# Minibinder Recognition of the Glycine Cleavage System H Protein

The target is a eukaryotic glycine cleavage system H protein: MAARSSIARAARQLASPATRLPRPFVCRSAAAPWSKQSFRPFSASAAIWEKKYTQDHEWVELAADGKTFTLGISSYAANALGDVVFVELPVVDSQFGAHDAIGAVESVKSASDIMTPLPGKVVEVNKALEAKPATINKSPEEEGWIAKLELEEGADPTEGLMSAEDYEKFTEA

The starting design is a 65-residue minibinder: DIEEMRRLMREVMREFRRNPPKDIREYLREIRERFRGYIYSKEMRPLFRKLVHEIIREFARRYYQ

Computed backbone of the complex, before any changes:
Amino acid sequence: MAARSSIARAARQLASPATRLPRPFVCRSAAAPWSKQSFRPFSASAAIWEKKYTQDHEWVELAADGKTFTLGISSYAANALGDVVFVELPVVDSQFGAHDAIGAVESVKSASDIMTPLPGKVVEVNKALEAKPATINKSPEEEGWIAKLELEEGADPTEGLMSAEDYEKFTEA
Amino acid sequence: DIEEMRRLMREVMREFRRNPPKDIREYLREIRERFRGYIYSKEMRPLFRKLVHEIIREFARRYYQ
Repeated sequence: MAARSSIARAARQLASPATRLPRPFVCRSAAAPWSKQSFRPFSASAAIWEKKYTQDHEWVELAADGKTFTLGISSYAANALGDVVFVELPVVDSQFGAHDAIGAVESVKSASDIMTPLPGKVVEVNKALEAKPATINKSPEEEGWIAKLELEEGADPTEGLMSAEDYEKFTEA
Repeated sequence: DIEEMRRLMREVMREFRRNPPKDIREYLREIRERFRGYIYSKEMRPLFRKLVHEIIREFARRYYQ
């Protein structure tokens, strides 16, 4: 009964829990040449470059230069929302503080603000989502990225973020 | 200001019901421009988000007529 207030309430209220069970999450790259070690994304420094998550079901991926990060919503959130019909993208060059809402993802069933966990200035947005918002449903953690931000100088790029492993445990509760 | 925002929201919903758009995404972009001064206001953003969601729900209801 813990307070899973960020997405758990929305997921229950979206009310499509078991009626249609898509299987898009089956990620078996058995046919791929094993140029990568495992199911984990390739990374030069696994800890800091690895995709991180928030309690609000966003993901963050820090660029190799350590100065920019990419922001999107997790597969869990995308599934909970259902078919996305509109994405509110942030305005390029806008400055946001940690936990500010920079945009939103809208479906017929529900809406979710997109919160940046880290402070930064928007340097790029995924304009393809304006024409094809369903990309978020098809590929939320890859092609469905939402914005890239320049991390505010002096900000801790790891503050308040979960590893993919911790996030899986968080969503299983 | 909040009262004015609510008045504008009611006006938008009345207009929407009277003349429903055919392209919801283009319509929502127009609404976002119309409310540009409110979308990043911490005080007003929750009301704007409510408006957008209500528009989407009304559009979906008509889509399934």

The site lies on the target's strands and neighboring loops, where nonpolar V85, F86, V91 and V108 sit among acidic D83, E88, E106 and D113. A helical stretch carrying E130, A131, P133 and A134 borders it. The binder approaches with its second and third helices.

All structures and binding effects described here are computed, and none has been measured. Each mutant carries one swap in the binder and is compared with the working design, the best so far.

## 1. V52Y

V52Y, in the third helix, is predicted to be deleterious. The valine rests against target E106, whereas the mutant has no reliably modelled pose. A tyrosine ring probably needs more room than this position offers. The starting design remains the working design.

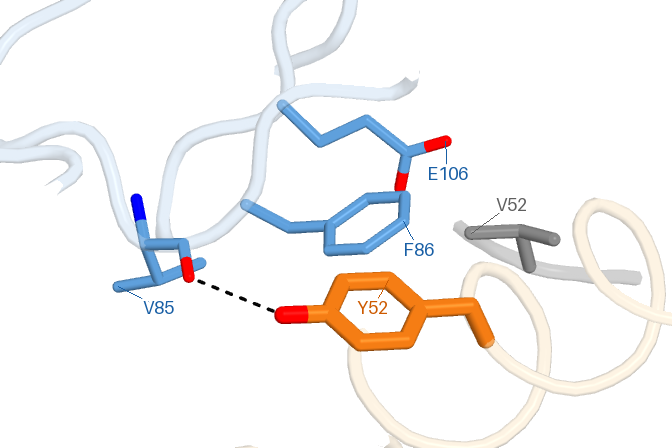
V52Y beside target V85, F86 and E106, with the old side chain gray, the new one orange and target residues blue. Only one of the repeated predictions is pictured each time, with dashes for its possible hydrogen bonds; the text follows the consensus of the predictions, so the two can differ.

## 2. R32Q

With R32Q, in the second helix, the modelled interface improves. The arginine lies against target E88 and hydrogen-bonds to the backbone of target L89; the shorter, neutral glutamine settles against target F86 and E130 instead.

Nearby binder arginines rearrange. R45 takes over the contact with E88 and the bond to L89, R36 forms a salt bridge with target E130, and R49 leaves target A104. The gain may come from relieving competition among long, positive side chains. R32Q joins the working design.

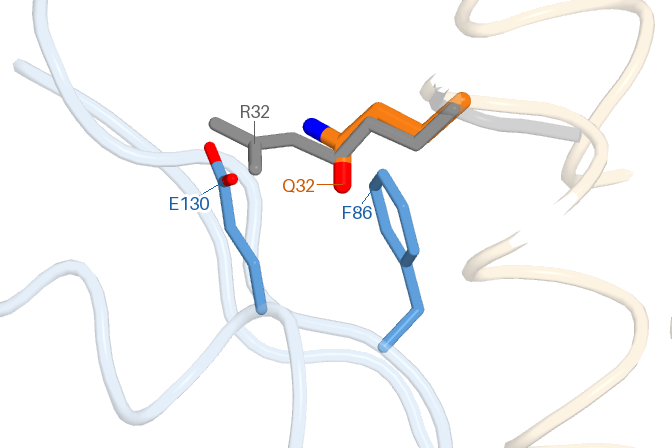
R32Q with target F86 and E130, the old binder superposed on the new pose.

## 3. R49H

The R49H mutant is a poorer predicted binder. From the third helix, the arginine forms salt bridges with target E88, E106 and D113. Histidine is shorter and mostly uncharged at neutral pH, so it is unlikely to span this acidic cluster, and the mutant's placement becomes uncertain. R49 stays.

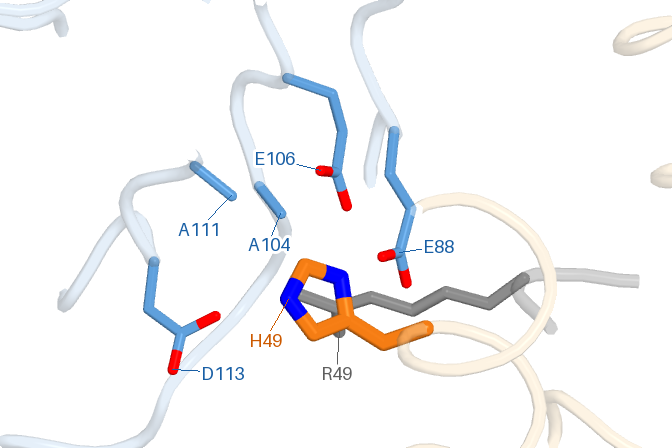
R49H near target E88, A104, E106, A111 and D113.

## 4. H53F

The predicted effect of H53F, one turn along the same helix, is negative. The histidine lies against target E106 and hydrogen-bonds to it, while the mutant yields no dependable pose. Phenylalanine offers a ring but no hydrogen-bond donor, which may leave the carboxylate covered and short of a partner. H53 is kept.

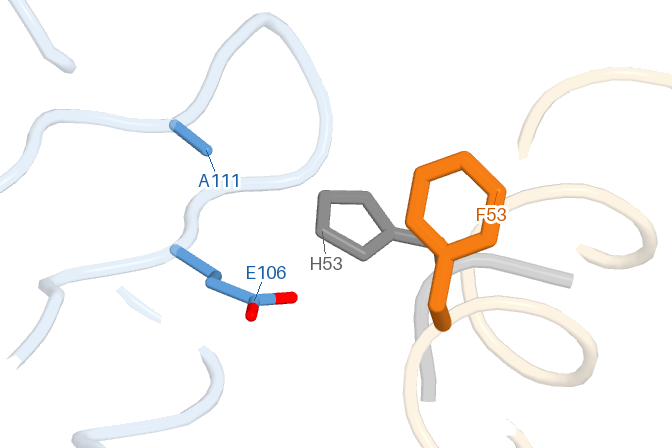
H53F beside target E106 and A111.

## 5. I24K

I24K, in the second helix, is predicted to be strongly deleterious. The isoleucine makes a hydrophobic contact with target V85, and with lysine the model finds no convincing arrangement. The likely cost is that of bringing a charge against a nonpolar surface, however acidic the wider site. The swap is dropped.

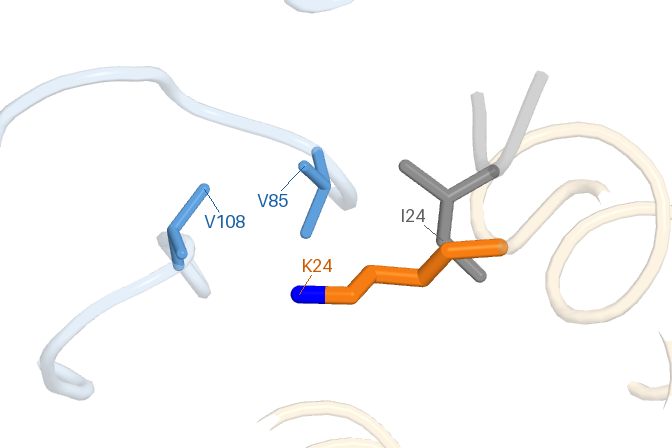
I24K near target V85 and V108.

## 6. Q32E

The modelled interface deteriorates sharply with Q32E. The glutamine sits against target F86 and E130, whereas the mutant cannot be placed with confidence. Because glutamate has nearly the same shape, charge is the probable cause: it would face the negative E130 and lose solvation beside the ring of F86. Q32 stays.

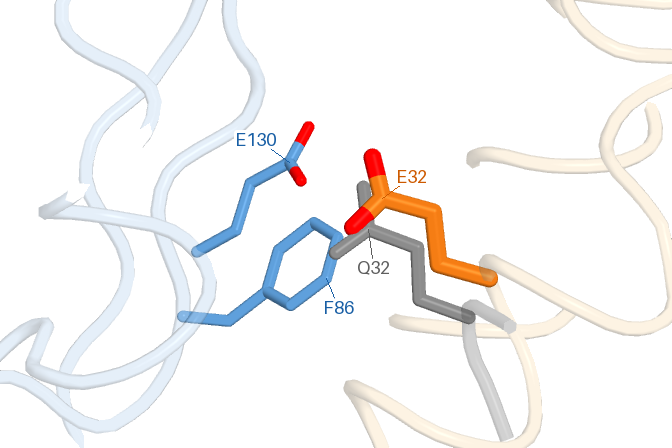
Q32E with target F86 and E130.

## 7. R25M

The R25M mutant is predicted to bind more weakly. Methionine preserves this second-helix position's packing against target V85 and P133, but loses the arginine's hydrogen bond to the backbone of target V84. This suggests that the arginine contributes through its polar tip as well as its nonpolar stem, and it is retained.

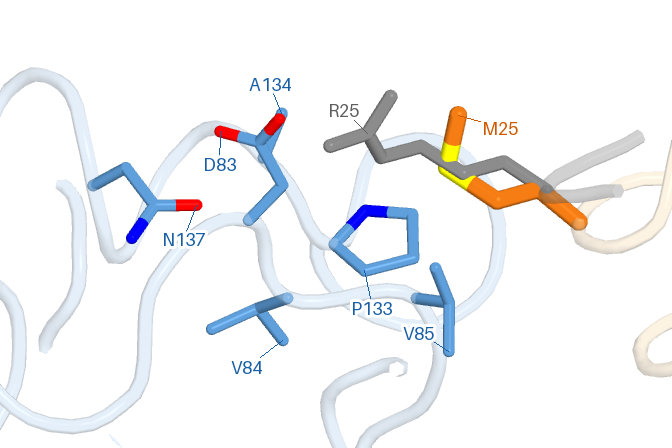
R25M among target D83, V84, V85, P133, A134 and N137.

## 8. Q32P

Q32P is predicted to be deleterious. No trustworthy pose emerges to replace the one in which glutamine meets target F86 and E130. Proline has little reach and lacks the backbone NH that a helix needs, so it may distort the second helix as well. The working design keeps glutamine.

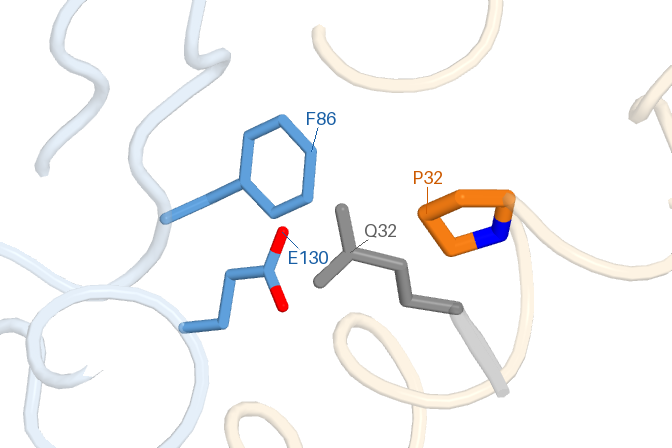
Q32P beside target F86 and E130.

## 9. L28F

The predicted effect of L28F, in the second helix, is neutral. Leucine and phenylalanine both lie against target V85 and F86. This hydrophobic patch appears to accept either shape, but the larger ring finds no new partner. L28 stays.

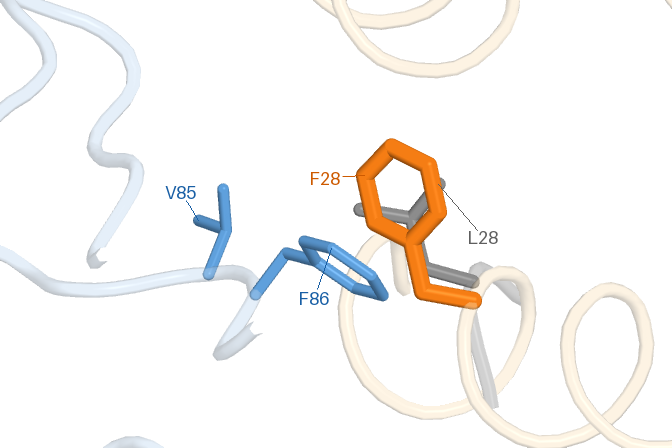
L28F against target V85 and F86.

## 10. R45T

R45T, in the third helix, gives a much poorer predicted binder. The arginine packs against target E88 and V91, forms a salt bridge with E88 and hydrogen-bonds to the backbone of target L89. Threonine has neither the length nor the charge for these roles, which probably explains why the mutant has no well-defined pose. R45 is kept.

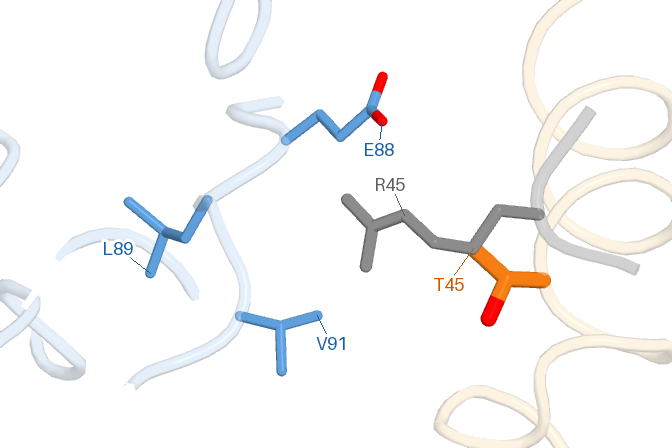
R45T near target E88, L89 and V91.

## 11. F59W

F59W, late in the third helix, is predicted to be beneficial. The phenylalanine has no consistent contact with the target, while the larger tryptophan just grazes target V108. Binder R49 also regains its contact with target A104. Such small changes do not fully explain the result, though the indole might help by steadying the binder's own packing. F59W is carried forward.

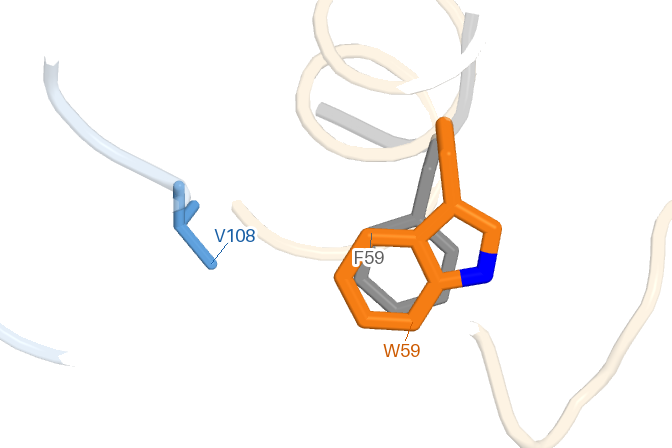
F59W near target V108.

## 12. Y64L

With Y64L, in the binder's C-terminal tail, the modelled interface deteriorates. Both side chains lie against target V108, but in the mutant, binder R49 loses its contact with target A104 and its salt bridge with target E106. The smaller leucine may seat this end of the binder differently, although the link to distant R49 is unclear. Y64 stays.

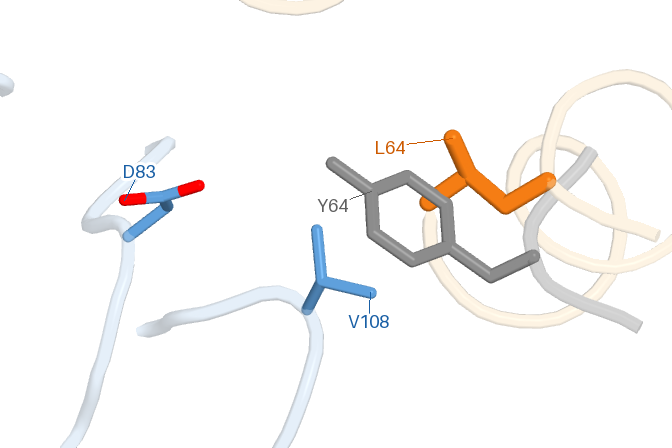
Y64L with target D83 and V108.

## 13. V52Y

Made in a working design that now carries R32Q and F59W, V52Y is predicted to bind far more weakly. Here the valine nestles against target F86, and tyrosine again leaves the pose unresolved. The result in both backgrounds suggests a space too tight for a large ring. V52 is retained.

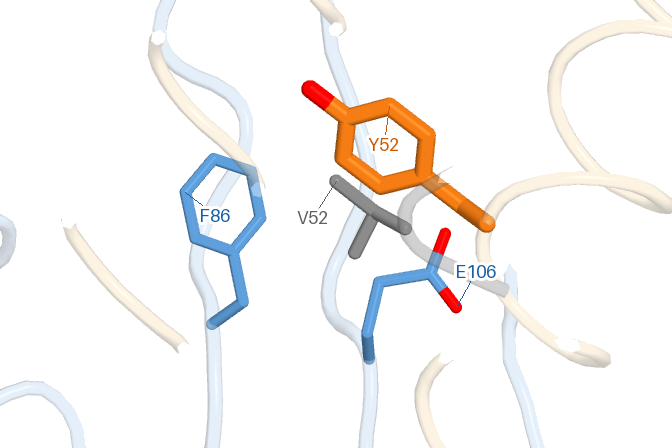
V52Y beside target F86 and E106.

## 14. A60S

The predicted effect of A60S, near the end of the third helix, is negative. Alanine only brushes target V108, whereas serine hydrogen-bonds to its backbone. Meanwhile, binder R49 loses its contact with target A104 and its salt bridge with target E106. The new bond may not repay the cost of desolvating a hydroxyl, or it may nudge the helix. A60 stays.

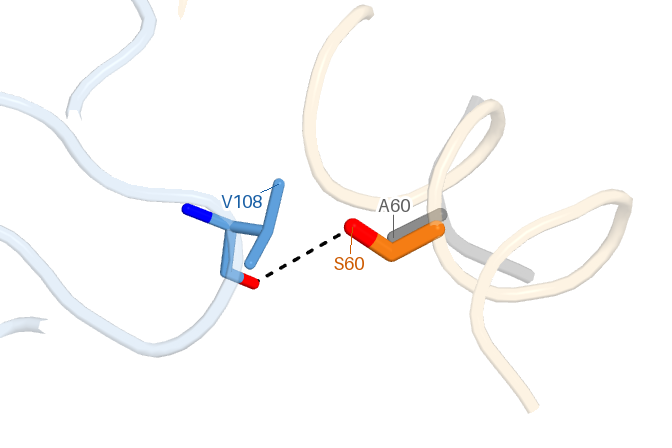
A60S next to target V108.

## 15. R29F

The R29F mutant is a better predicted binder. From the second helix, the arginine makes only glancing contact with target E130 and A131, while phenylalanine packs against both. Binder R25 also reaches target A134, although R49 again leaves target A104.

A flat ring plausibly covers the alanine and the nonpolar stem of the glutamate better than a flexible arginine does. R29F enters the working design.

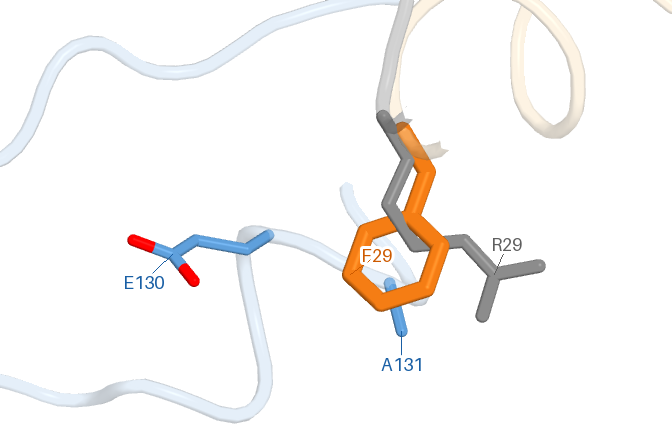
R29F with target E130 and A131.

## 16. E33Q

E33Q, in the second helix, is predicted to be neutral. The glutamate sits close to the like charge of target E130, and glutamine removes that pairing while only skimming the same residue. The repulsion may be mild here, screened by water or offset by binder R36. E33 is left in place.

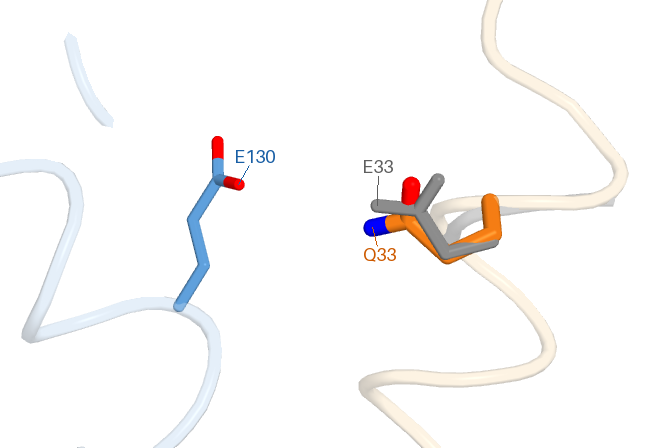
E33Q near target E130.

## 17. Y40Q

The modelled interface is about as good with Y40Q, in the loop between the second and third helices. Glutamine rests against target V91 just as tyrosine does, so this peripheral contact does not seem to need an aromatic ring. The working design keeps Y40.

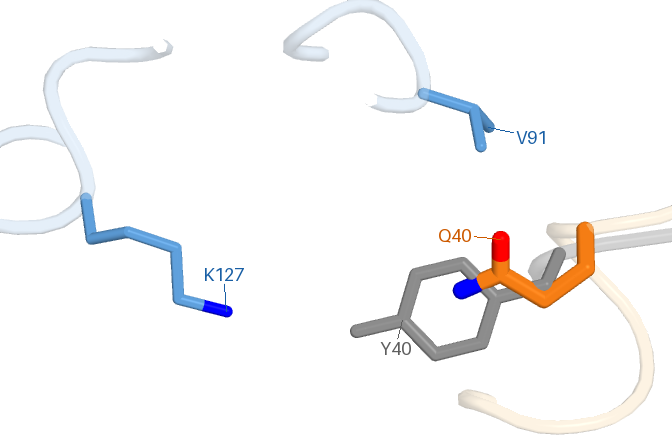
Y40Q with target V91 and K127.

## 18. E26Q

E26Q, in the second helix, leaves predicted binding essentially unchanged. Neither side chain makes lasting contact with the target. Removing a negative charge at this distance from the acidic site apparently matters little, and E26 stays.

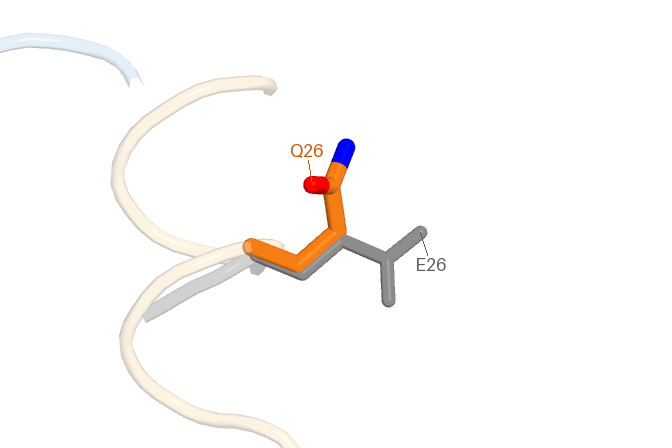
E26Q, with no target residue close enough to be drawn.

## 19. V52K

V52K is predicted to be strongly deleterious. Lysine gives up the valine's contact with target F86, lies against target E106 and forms salt bridges with target E88 and E106.

The whole binder shifts. Its R25 hydrogen-bonds to the backbone of target E130, R49 packs against target D113, and H53 meets target S110. However, binder I24 and R25 both leave target V85, and R25 loses its bond to the backbone of target V84. The new ion pairs apparently cannot compensate. Like tyrosine, lysine seems too long and polar for this position, and V52 is kept.

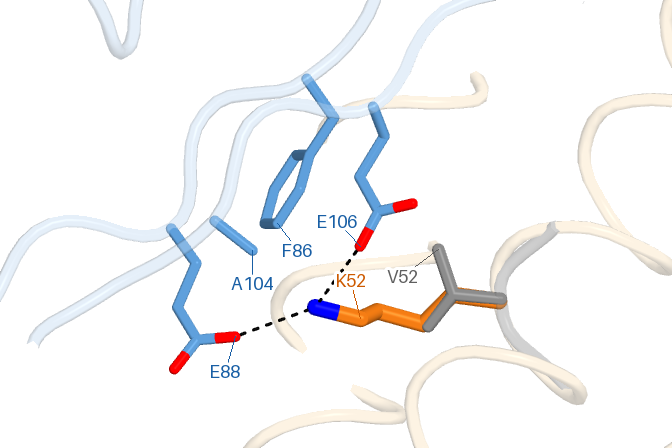
V52K with target F86, E88, A104 and E106, the old binder superposed on the new pose.

## The final design

The best design overall combines R32Q, F59W and R29F: DIEEMRRLMREVMREFRRNPPKDIREYLFEIQERFRGYIYSKEMRPLFRKLVHEIIREWARRYYQ

It is a far better predicted binder than the starting design, and its interface is modelled with confidence.

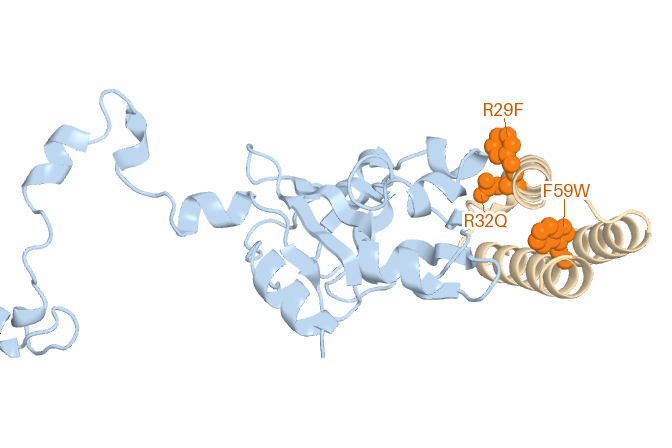
The final complex, with the target pale blue, the binder pale orange and side chains that differ from the start as orange spheres.

## What the target wants from a binder

The predictions favor nonpolar cover over target V85 and F86, supplied by binder I24, L28, F48, V52 and I56. Position 52 is best kept compact and hydrophobic, while position 28 accepts leucine or phenylalanine.

Around this patch, they favor polar groups with the reach to meet specific partners. Binder R45 and R49 serve target E88 and D113, and H53 hydrogen-bonds to target E106. Binder R45 and R25 also bond to the target backbone, at L89 and V84 respectively.

Facing the target's helical stretch, the preferred residues are phenylalanine at binder position 29 and neutral glutamine at 32, with R36 pairing with target E130. Near target V108, the models prefer binder W59, A60 and Y64, the last of which hydrogen-bonds to target D83 in the final design. Binder positions 26, 33 and 40 tolerate glutamine without gain.

The predictions disfavor lysine against the hydrophobic patch, bulk at position 52, glutamate or proline at 32, and loss of the polar groups at 25, 45, 49 and 53. An added salt bridge or hydrogen bond is no assurance of tighter predicted binding when existing contacts are lost along the way.